# Nanobody mutations against a CENP-V/GFA domain-containing protein

Target, a CENP-V/GFA domain-containing protein from Cystobacterineae: MPEKNDVIRTATCACGQVELEGRGPPIIHVECFCDDCQEGGRRIEALPNAPSPRGPLGGTDFLLYRKDRLRVSRGESLLSGFKLKDASETRRLVATCCNSGMFMDMGPGPHWYSVYGNRFTGELPPLELRTCTRFKPAGVELPKDVPNHPSFLSVRFMTKLFLAWIPMLLKR

Starting nanobody (VHH), numbered sequentially along the chain: QLQLVESGGGLVQAGGSMRLSCAASGSLDYEMMGWHRQAPGKQRELVAAIFGGVAAYDDSVKGRFTISRDNTKNTVYLQMNSLKVEDTAVYYCARATFFYNGPRYWGQGTQVTVSS

Backbone model:
Amino acid sequence: MPEKNDVIRTATCACGQVELEGRGPPIIHVECFCDDCQEGGRRIEALPNAPSPRGPLGGTDFLLYRKDRLRVSRGESLLSGFKLKDASETRRLVATCCNSGMFMDMGPGPHWYSVYGNRFTGELPPLELRTCTRFKPAGVELPKDVPNHPSFLSVRFMTKLFLAWIPMLLKR
Amino acid sequence: QLQLVESGGGLVQAGGSMRLSCAASGSLDYEMMGWHRQAPGKQRELVAAIFGGVAAYDDSVKGRFTISRDNTKNTVYLQMNSLKVEDTAVYYCARATFFYNGPRYWGQGTQVTVSS
Repeated sequence: MPEKNDVIRTATCACGQVELEGRGPPIIHVECFCDDCQEGGRRIEALPNAPSPRGPLGGTDFLLYRKDRLRVSRGESLLSGFKLKDASETRRLVATCCNSGMFMDMGPGPHWYSVYGNRFTGELPPLELRTCTRFKPAGVELPKDVPNHPSFLSVRFMTKLFLAWIPMLLKR
Repeated sequence: QLQLVESGGGLVQAGGSMRLSCAASGSLDYEMMGWHRQAPGKQRELVAAIFGGVAAYDDSVKGRFTISRDNTKNTVYLQMNSLKVEDTAVYYCARATFFYNGPRYWGQGTQVTVSS
């Protein structure tokens, strides 16, 4: 059996003023290389003194949590969101105290938040896959430790999102 | 491709069985598909959903209904057994594209009436 629902993981901004709590296991731990995550990373990195949300391979590490399993436990008023395009529903939430990227809110459609994995202070569940690897930085060679998918079309990823979605839809 | 066409509804006696079909005009690969129903005076509710080989059911139909799909025919089925009067509703096939935040696609619905 995976982790119990009462396990708490904590993600903090670099200065400690903003804190997120994830309850129970995340849906999945993934590293994403998509164009939007590359541009989002660049824009956060351009903020003064911002820690990079991207890892050494140029991907962005995420723990995906159901929206009813993630809360801002401290410093909510310090969070500010930006969009890559005015028409996008996706906001990248930044802790303005230190310019740490904290999580993505993709609007009302998706049932999860994507929390930047490098903001967690404790041990994480293992990485399970890399997605959108066709957009990886030039010259980067990806390890073969987990599946590397060129696009989002991964049965394993989609199945995990589906299974997490069902309890939220079947509530009466 | 935006078409979902339901069929198989009708009148059935309580305790009976019925199979609904939902033909899609395109591939069901990587698609989440579901059956919803709307009883008179009630909100539309999810009854069953399927992705790949994994199915999930509302508690009110577990053990009685089975969702399945045939990707070679781009068709989703709902086998309904041990029908009850409270299963009376318009049944809608739905396609979700949550991964890209695309619009949810619905069929026009098929009436299922369970008589006592």

All structures and binding outcomes here are computed, not measured.

1. Carrying N101S, the binder is predicted to hold the target about as well as the starting design does. Neither version settles into a reliable pose, so no contacts can be assigned to this CDR3 position. The starting sequence remains the working design.

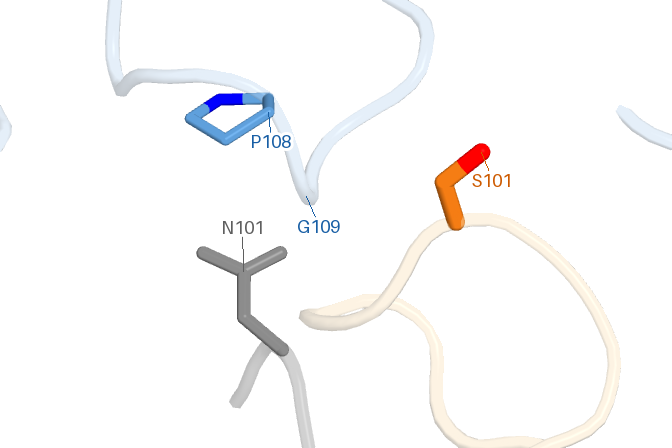
N101S near target P108 and G109, with the old binder laid onto the new pose (old side chain gray, new one orange, target residues blue). Each close-up shows one of several predicted models, with close polar atoms joined by dashes; the text counts only contacts that most of the models share.

2. With A56D in CDR2, predicted binding gets worse. A small nonpolar side chain becomes a charged one, but without a dependable pose before or after, contacts cannot explain the loss. A56 stays.

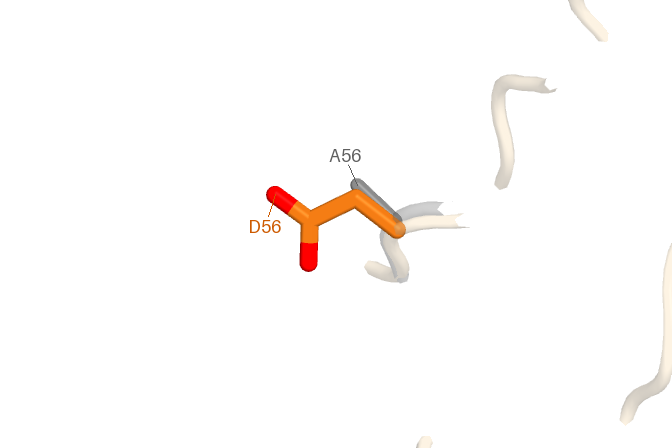
A56D, with the old binder laid onto the new pose and no target residue near enough to draw.

3. The computed binding call for M32A in CDR1 is a gain. The binder now takes up a defined position, with A32 against target F162. The long methionine may have kept that aromatic ring at a distance, whereas alanine leaves it room and still offers a nonpolar surface. M32A enters the working design.

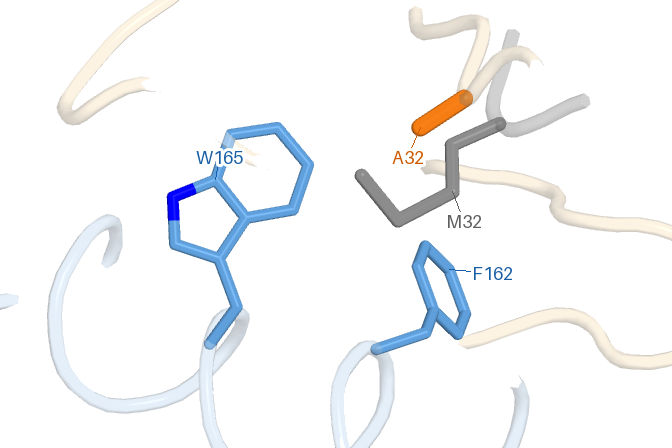
M32A with target F162 and W165.

4. The F98L/G102R variant's engagement with the target is predicted to intensify. In CDR3, F98 rests on target M158, and L98 reaches F152 as well. G102 only grazes target W165 and L169, while R102 forms a salt bridge with target E89. Binder Y100 also comes to lie on W165. Either a more adaptable nonpolar side chain or the new charge pair could help, but their effects cannot be separated. Both mutations are kept.

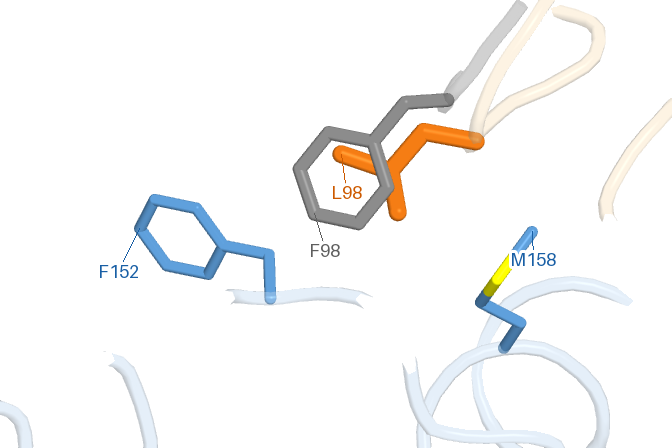
F98L with target F152 and M158, the old binder laid onto the new pose.

5. Predicted binding after F51Y: sharply reduced. F51 in CDR2 sits against M158, T159 and F162 on a target helix, and with tyrosine the binder can no longer be placed reliably. The only addition is a hydroxyl, which suggests that this largely nonpolar spot lacks the space or a hydrogen-bond partner for it. F51 stays.

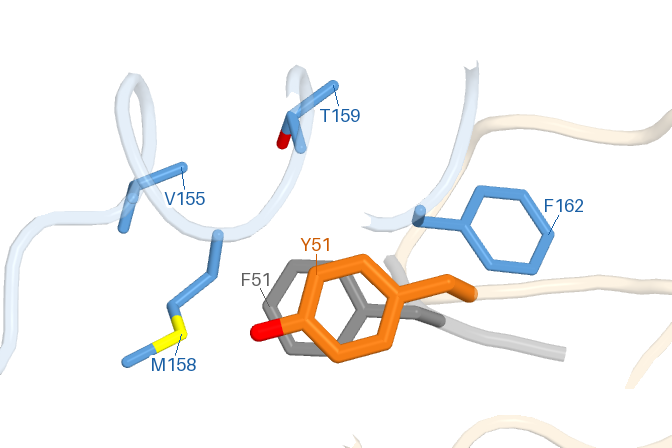
F51Y with target V155, M158, T159 and F162.

6. Y30G — predicted call: far worse. Y30 in CDR1 covers target L153, S154, V155 and M158, whereas the glycine variant finds no convincing pose. Glycine removes the whole side chain and loosens the backbone, so lost packing and a floppier loop are both plausible causes. The mutation is dropped.

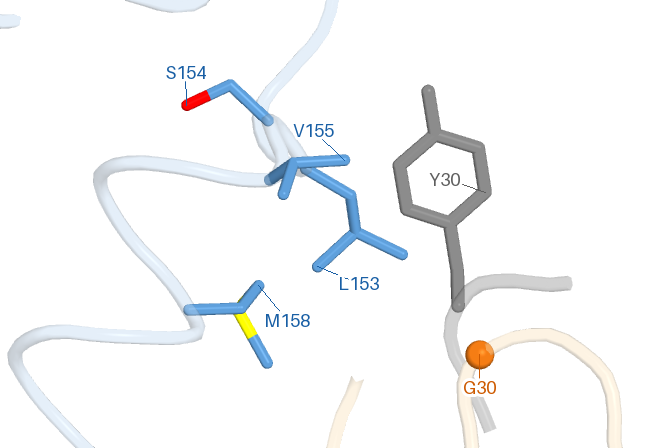
Y30G with target L153, S154, V155 and M158.

7. Carrying Y30L/I50W/Y57E/F99H, the binder forms a modelled interaction far weaker than that of the working design. Beforehand, Y30 lies on the same target patch and F99 in CDR3 on target W112, while I50 and Y57 in CDR2 just brush target F162 and L170, respectively. Afterwards the pose is uncertain. A lost ring, extra bulk or added polarity beside hydrophobic residues could each be responsible. None of these mutations is kept.

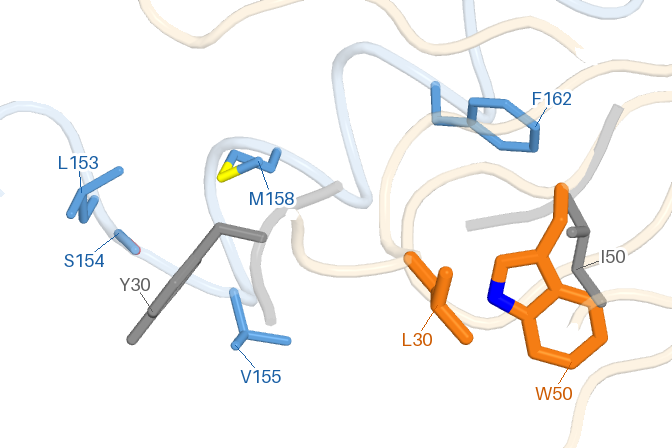
Y30L and I50W with target L153, S154, V155, M158 and F162, the variant laid onto the earlier pose.

8. When it comes to P103F in CDR3, predicted binding gets better. The proline has no lasting contact, while phenylalanine lies against target W165, I166 and L169. Other binder residues change partners: L46 and A49 move from W165 to I166, A96 meets W165, and Y100 leaves it. The gain may come from covering more of the hydrophobic helix, from this rearrangement, or from both. P103F is carried forward.

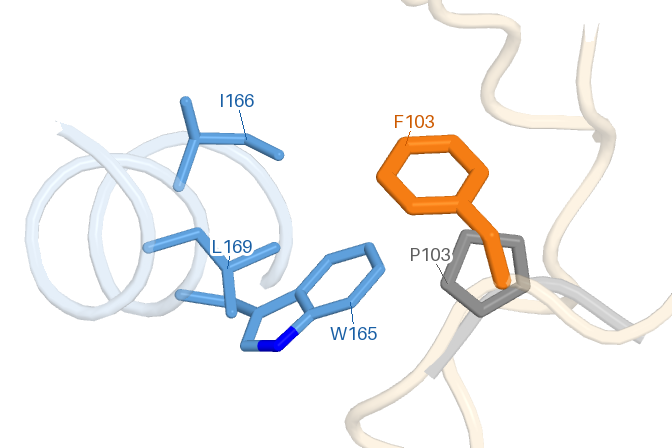
P103F with target W165, I166 and L169, the old binder laid onto the new pose.

9. The computed call for N101S, now made on the current working design, is a gain. N101 contacts target H111 and W165, with a hydrogen bond from its backbone to W165. S101 gives up that bond but keeps the packing, adds target P110, and hydrogen-bonds to both the backbone and side chain of H111. Its short hydroxyl-bearing side chain seems to suit this target loop. The same mutation makes little difference in variant 1, perhaps because no settled pose holds it near H111. This time it is kept.

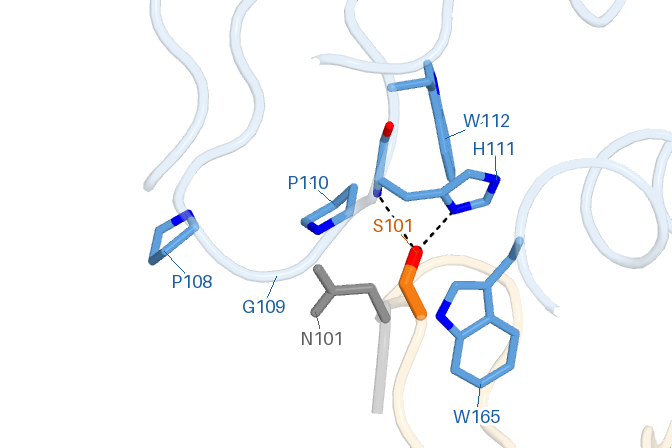
N101S with target P108 to W112 and W165.

10. The S101I variant's engagement is expected to fade sharply. Isoleucine retains target P110, H111 and W165, adds G109 and restores the backbone bond to W165, but the hydrogen bonds to H111 disappear. Binder F99 also loses target F157 and L161, and binder F103 loses I166, although binder E45 picks up target R172. A bulkier, branched side chain apparently costs both the polar anchor and nearby CDR3 packing. S101 stays.

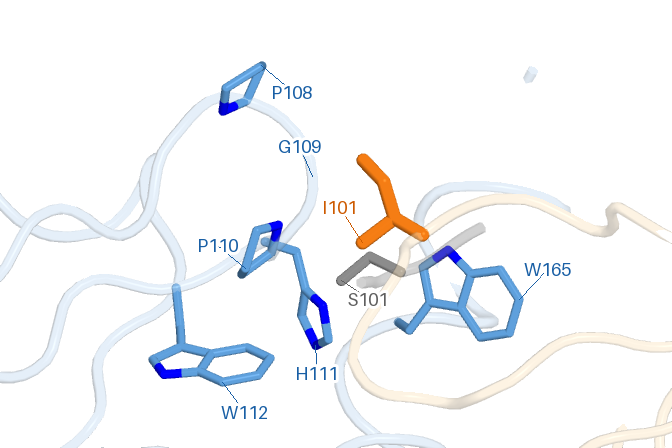
S101I with target P108 to W112 and W165.

11. Predicted binding after Y30F: essentially unchanged. Either ring rests on target L153 and M158. Taken with Y30G, this suggests that the ring does the useful work and the hydroxyl is dispensable. The working design keeps Y30.

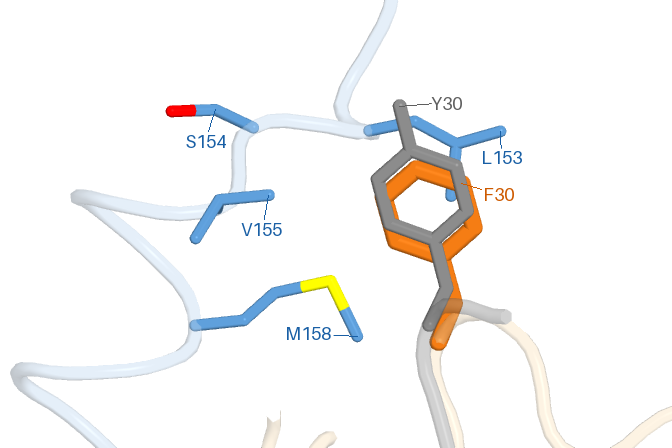
Y30F with target L153, S154, V155 and M158.

12. I50F/L98I/Y100S/S101F — predicted call: far worse. Binder positions 50 and 100 make only glancing contact in either form. L98, by now against target M158, F162 and W165, keeps only M158 as isoleucine. F101 touches target H111, W112, L161 and W165 and bonds to W165 through its backbone, but lacks serine's bonds to H111. Binder Y30, F51 and F103 lose target M158, V155 and I166, respectively, while binder V54 gains T159. Positions 98 and 101 are the likeliest causes, though neither is isolated. The set is discarded.

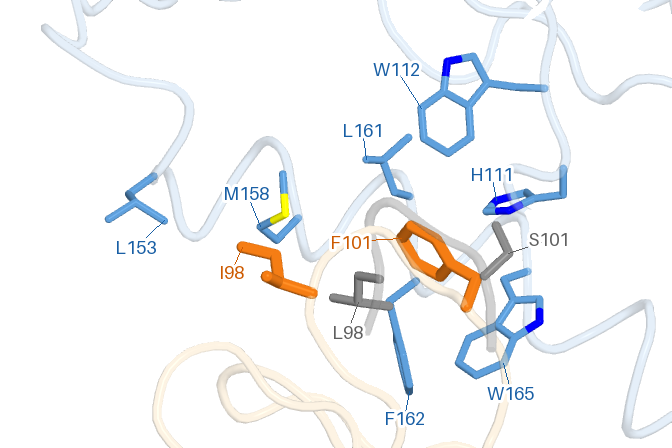
S101F and L98I with target H111, W112, L153, M158, L161, F162 and W165.

13. Carrying F103Y, the binder is predicted to bind more weakly than the working design. Tyrosine keeps target W165 and L169 but loses I166, and binder F99 gains target W112. The hydroxyl may be poorly accommodated against this nonpolar stretch of helix, shifting the ring. The mutation is not kept.

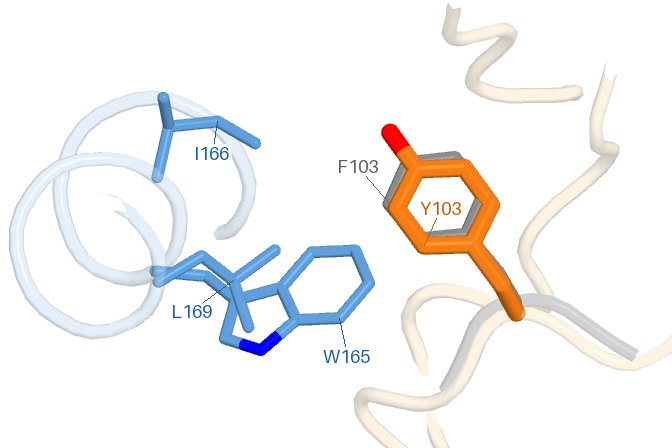
F103Y with target W165, I166 and L169.

14. With E31Y/F99L/Y100R/F103I, modelled binding gets better. Position 31 in CDR1 has no persistent contact either way, and R100, like Y100, only skims target G109 and P110. L99 holds on to target F152, F157 and M158 but lets go of L161. I103 trades phenylalanine's broad contact for a light touch on target W165, while binder A56 gains target I166. These contacts do not readily explain the improvement, and no single mutation can be credited. The whole set joins the working design.

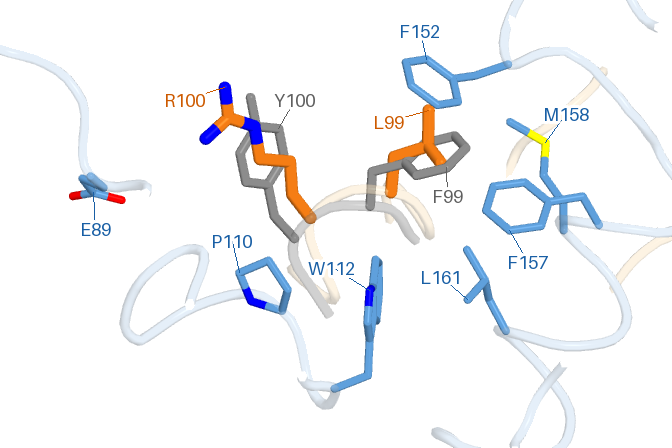
F99L and Y100R with target E89, P110, W112, F152, F157, M158 and L161.

15. The computed call for F51W is a large loss. Tryptophan keeps target M158, T159 and F162 and even hydrogen-bonds to T159, but no longer meets V155. Binder Y30 comes off target L153 and M158, and binder L99 off target F157. The larger ring probably displaces the neighbouring loops, at a cost the new bond does not repay. F51 stays.

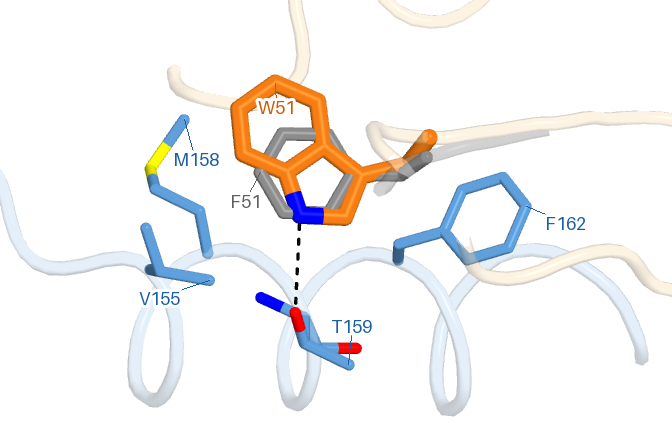
F51W with target V155, M158, T159 and F162.

16. The L98Y/L99F/R100M/S101T variant's engagement is predicted to fall steeply. Y98 leaves target F162 and W165, lying on L153 and M158 and hydrogen-bonding to the F152 backbone. Position 100, previously peripheral, moves onto target M158, L161, F162 and W165. F99 loses target F157, and T101 touches only G109 and P110, with no bonds to H111. Binder Y30 swaps target M158 for V155, which binder F51 loses, and binder V54 loses L163. CDR3 appears to slip out of register, though the mutation responsible is unclear. None is kept.

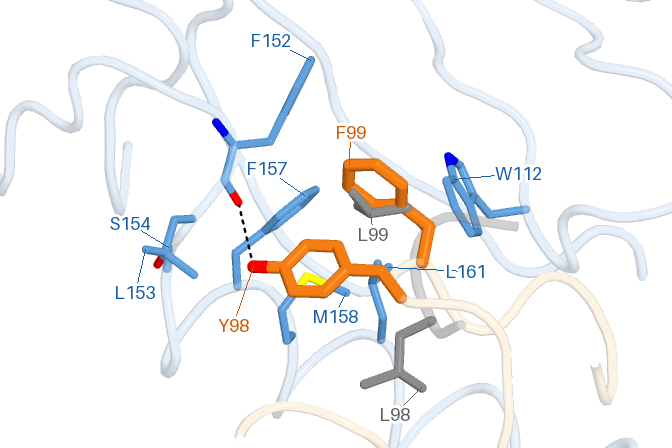
L99F and L98Y with target W112, F152, L153, S154, F157, M158 and L161.

17. Predicted binding after F51T: reduced. Where F51 spans target V155, M158, T159 and F162, threonine reaches only F162. Binder A49 loses target I166, while binder Y30 gains S154. Threonine seems too small and polar to cover this part of the helix, so F51 stays.

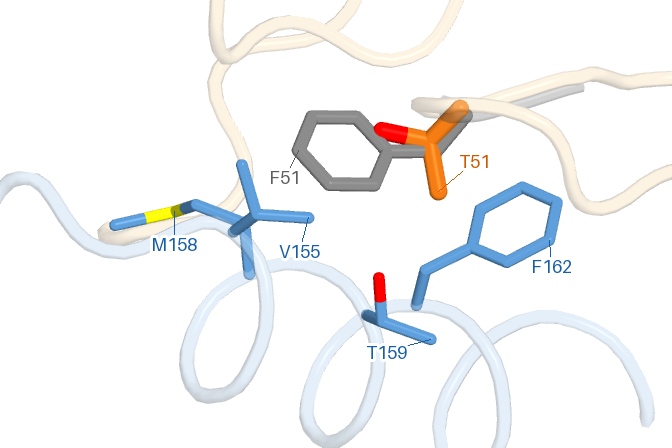
F51T with target V155, M158, T159 and F162.

The best design overall is variant 14, which differs from the start by E31Y/M32A/F98L/F99L/Y100R/N101S/G102R/P103I. It has a confidently modelled interface and is predicted to bind far better than the starting nanobody.

Final sequence: QLQLVESGGGLVQAGGSMRLSCAASGSLDYYAMGWHRQAPGKQRELVAAIFGGVAAYDDSVKGRFTISRDNTKNTVYLQMNSLKVEDTAVYYCARATLLRSRIRYWGQGTQVTVSS

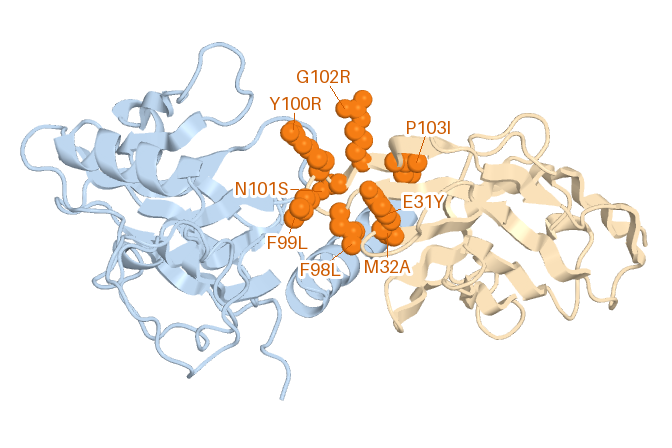
The final complex, with the target pale blue, the binder pale orange and side chains that differ from the start as orange spheres.

Against this target, the predictions favor a closely fitted nonpolar surface over the mostly helical stretch from F152 to L170. Binder Y30, F51, L98 and L99 surround target M158. Binder A32, A49 and V54 meet F162, and binder A96 meets W165. Binder L46, A49 and A56 gather at I166, with the framework residue L46 extending to L169 and L170. Binder S101 adds a polar anchor at target H111.

On the binder, the favored side chains are tyrosine or phenylalanine at 30, a small alanine at 32, phenylalanine at 51 and serine at 101. Leucines at 98 and 99 and arginine at 102 belong to improved designs, though none is tested alone. Position 103 appears to suit a sizeable nonpolar residue: phenylalanine helps by itself, and isoleucine is part of the best combination. The predictions argue against stripping the side chain from 30, adding a hydroxyl to the ring at 51 or 103, making 51 larger or smaller, and replacing the hydrogen-bonding serine at 101 with hydrophobic bulk.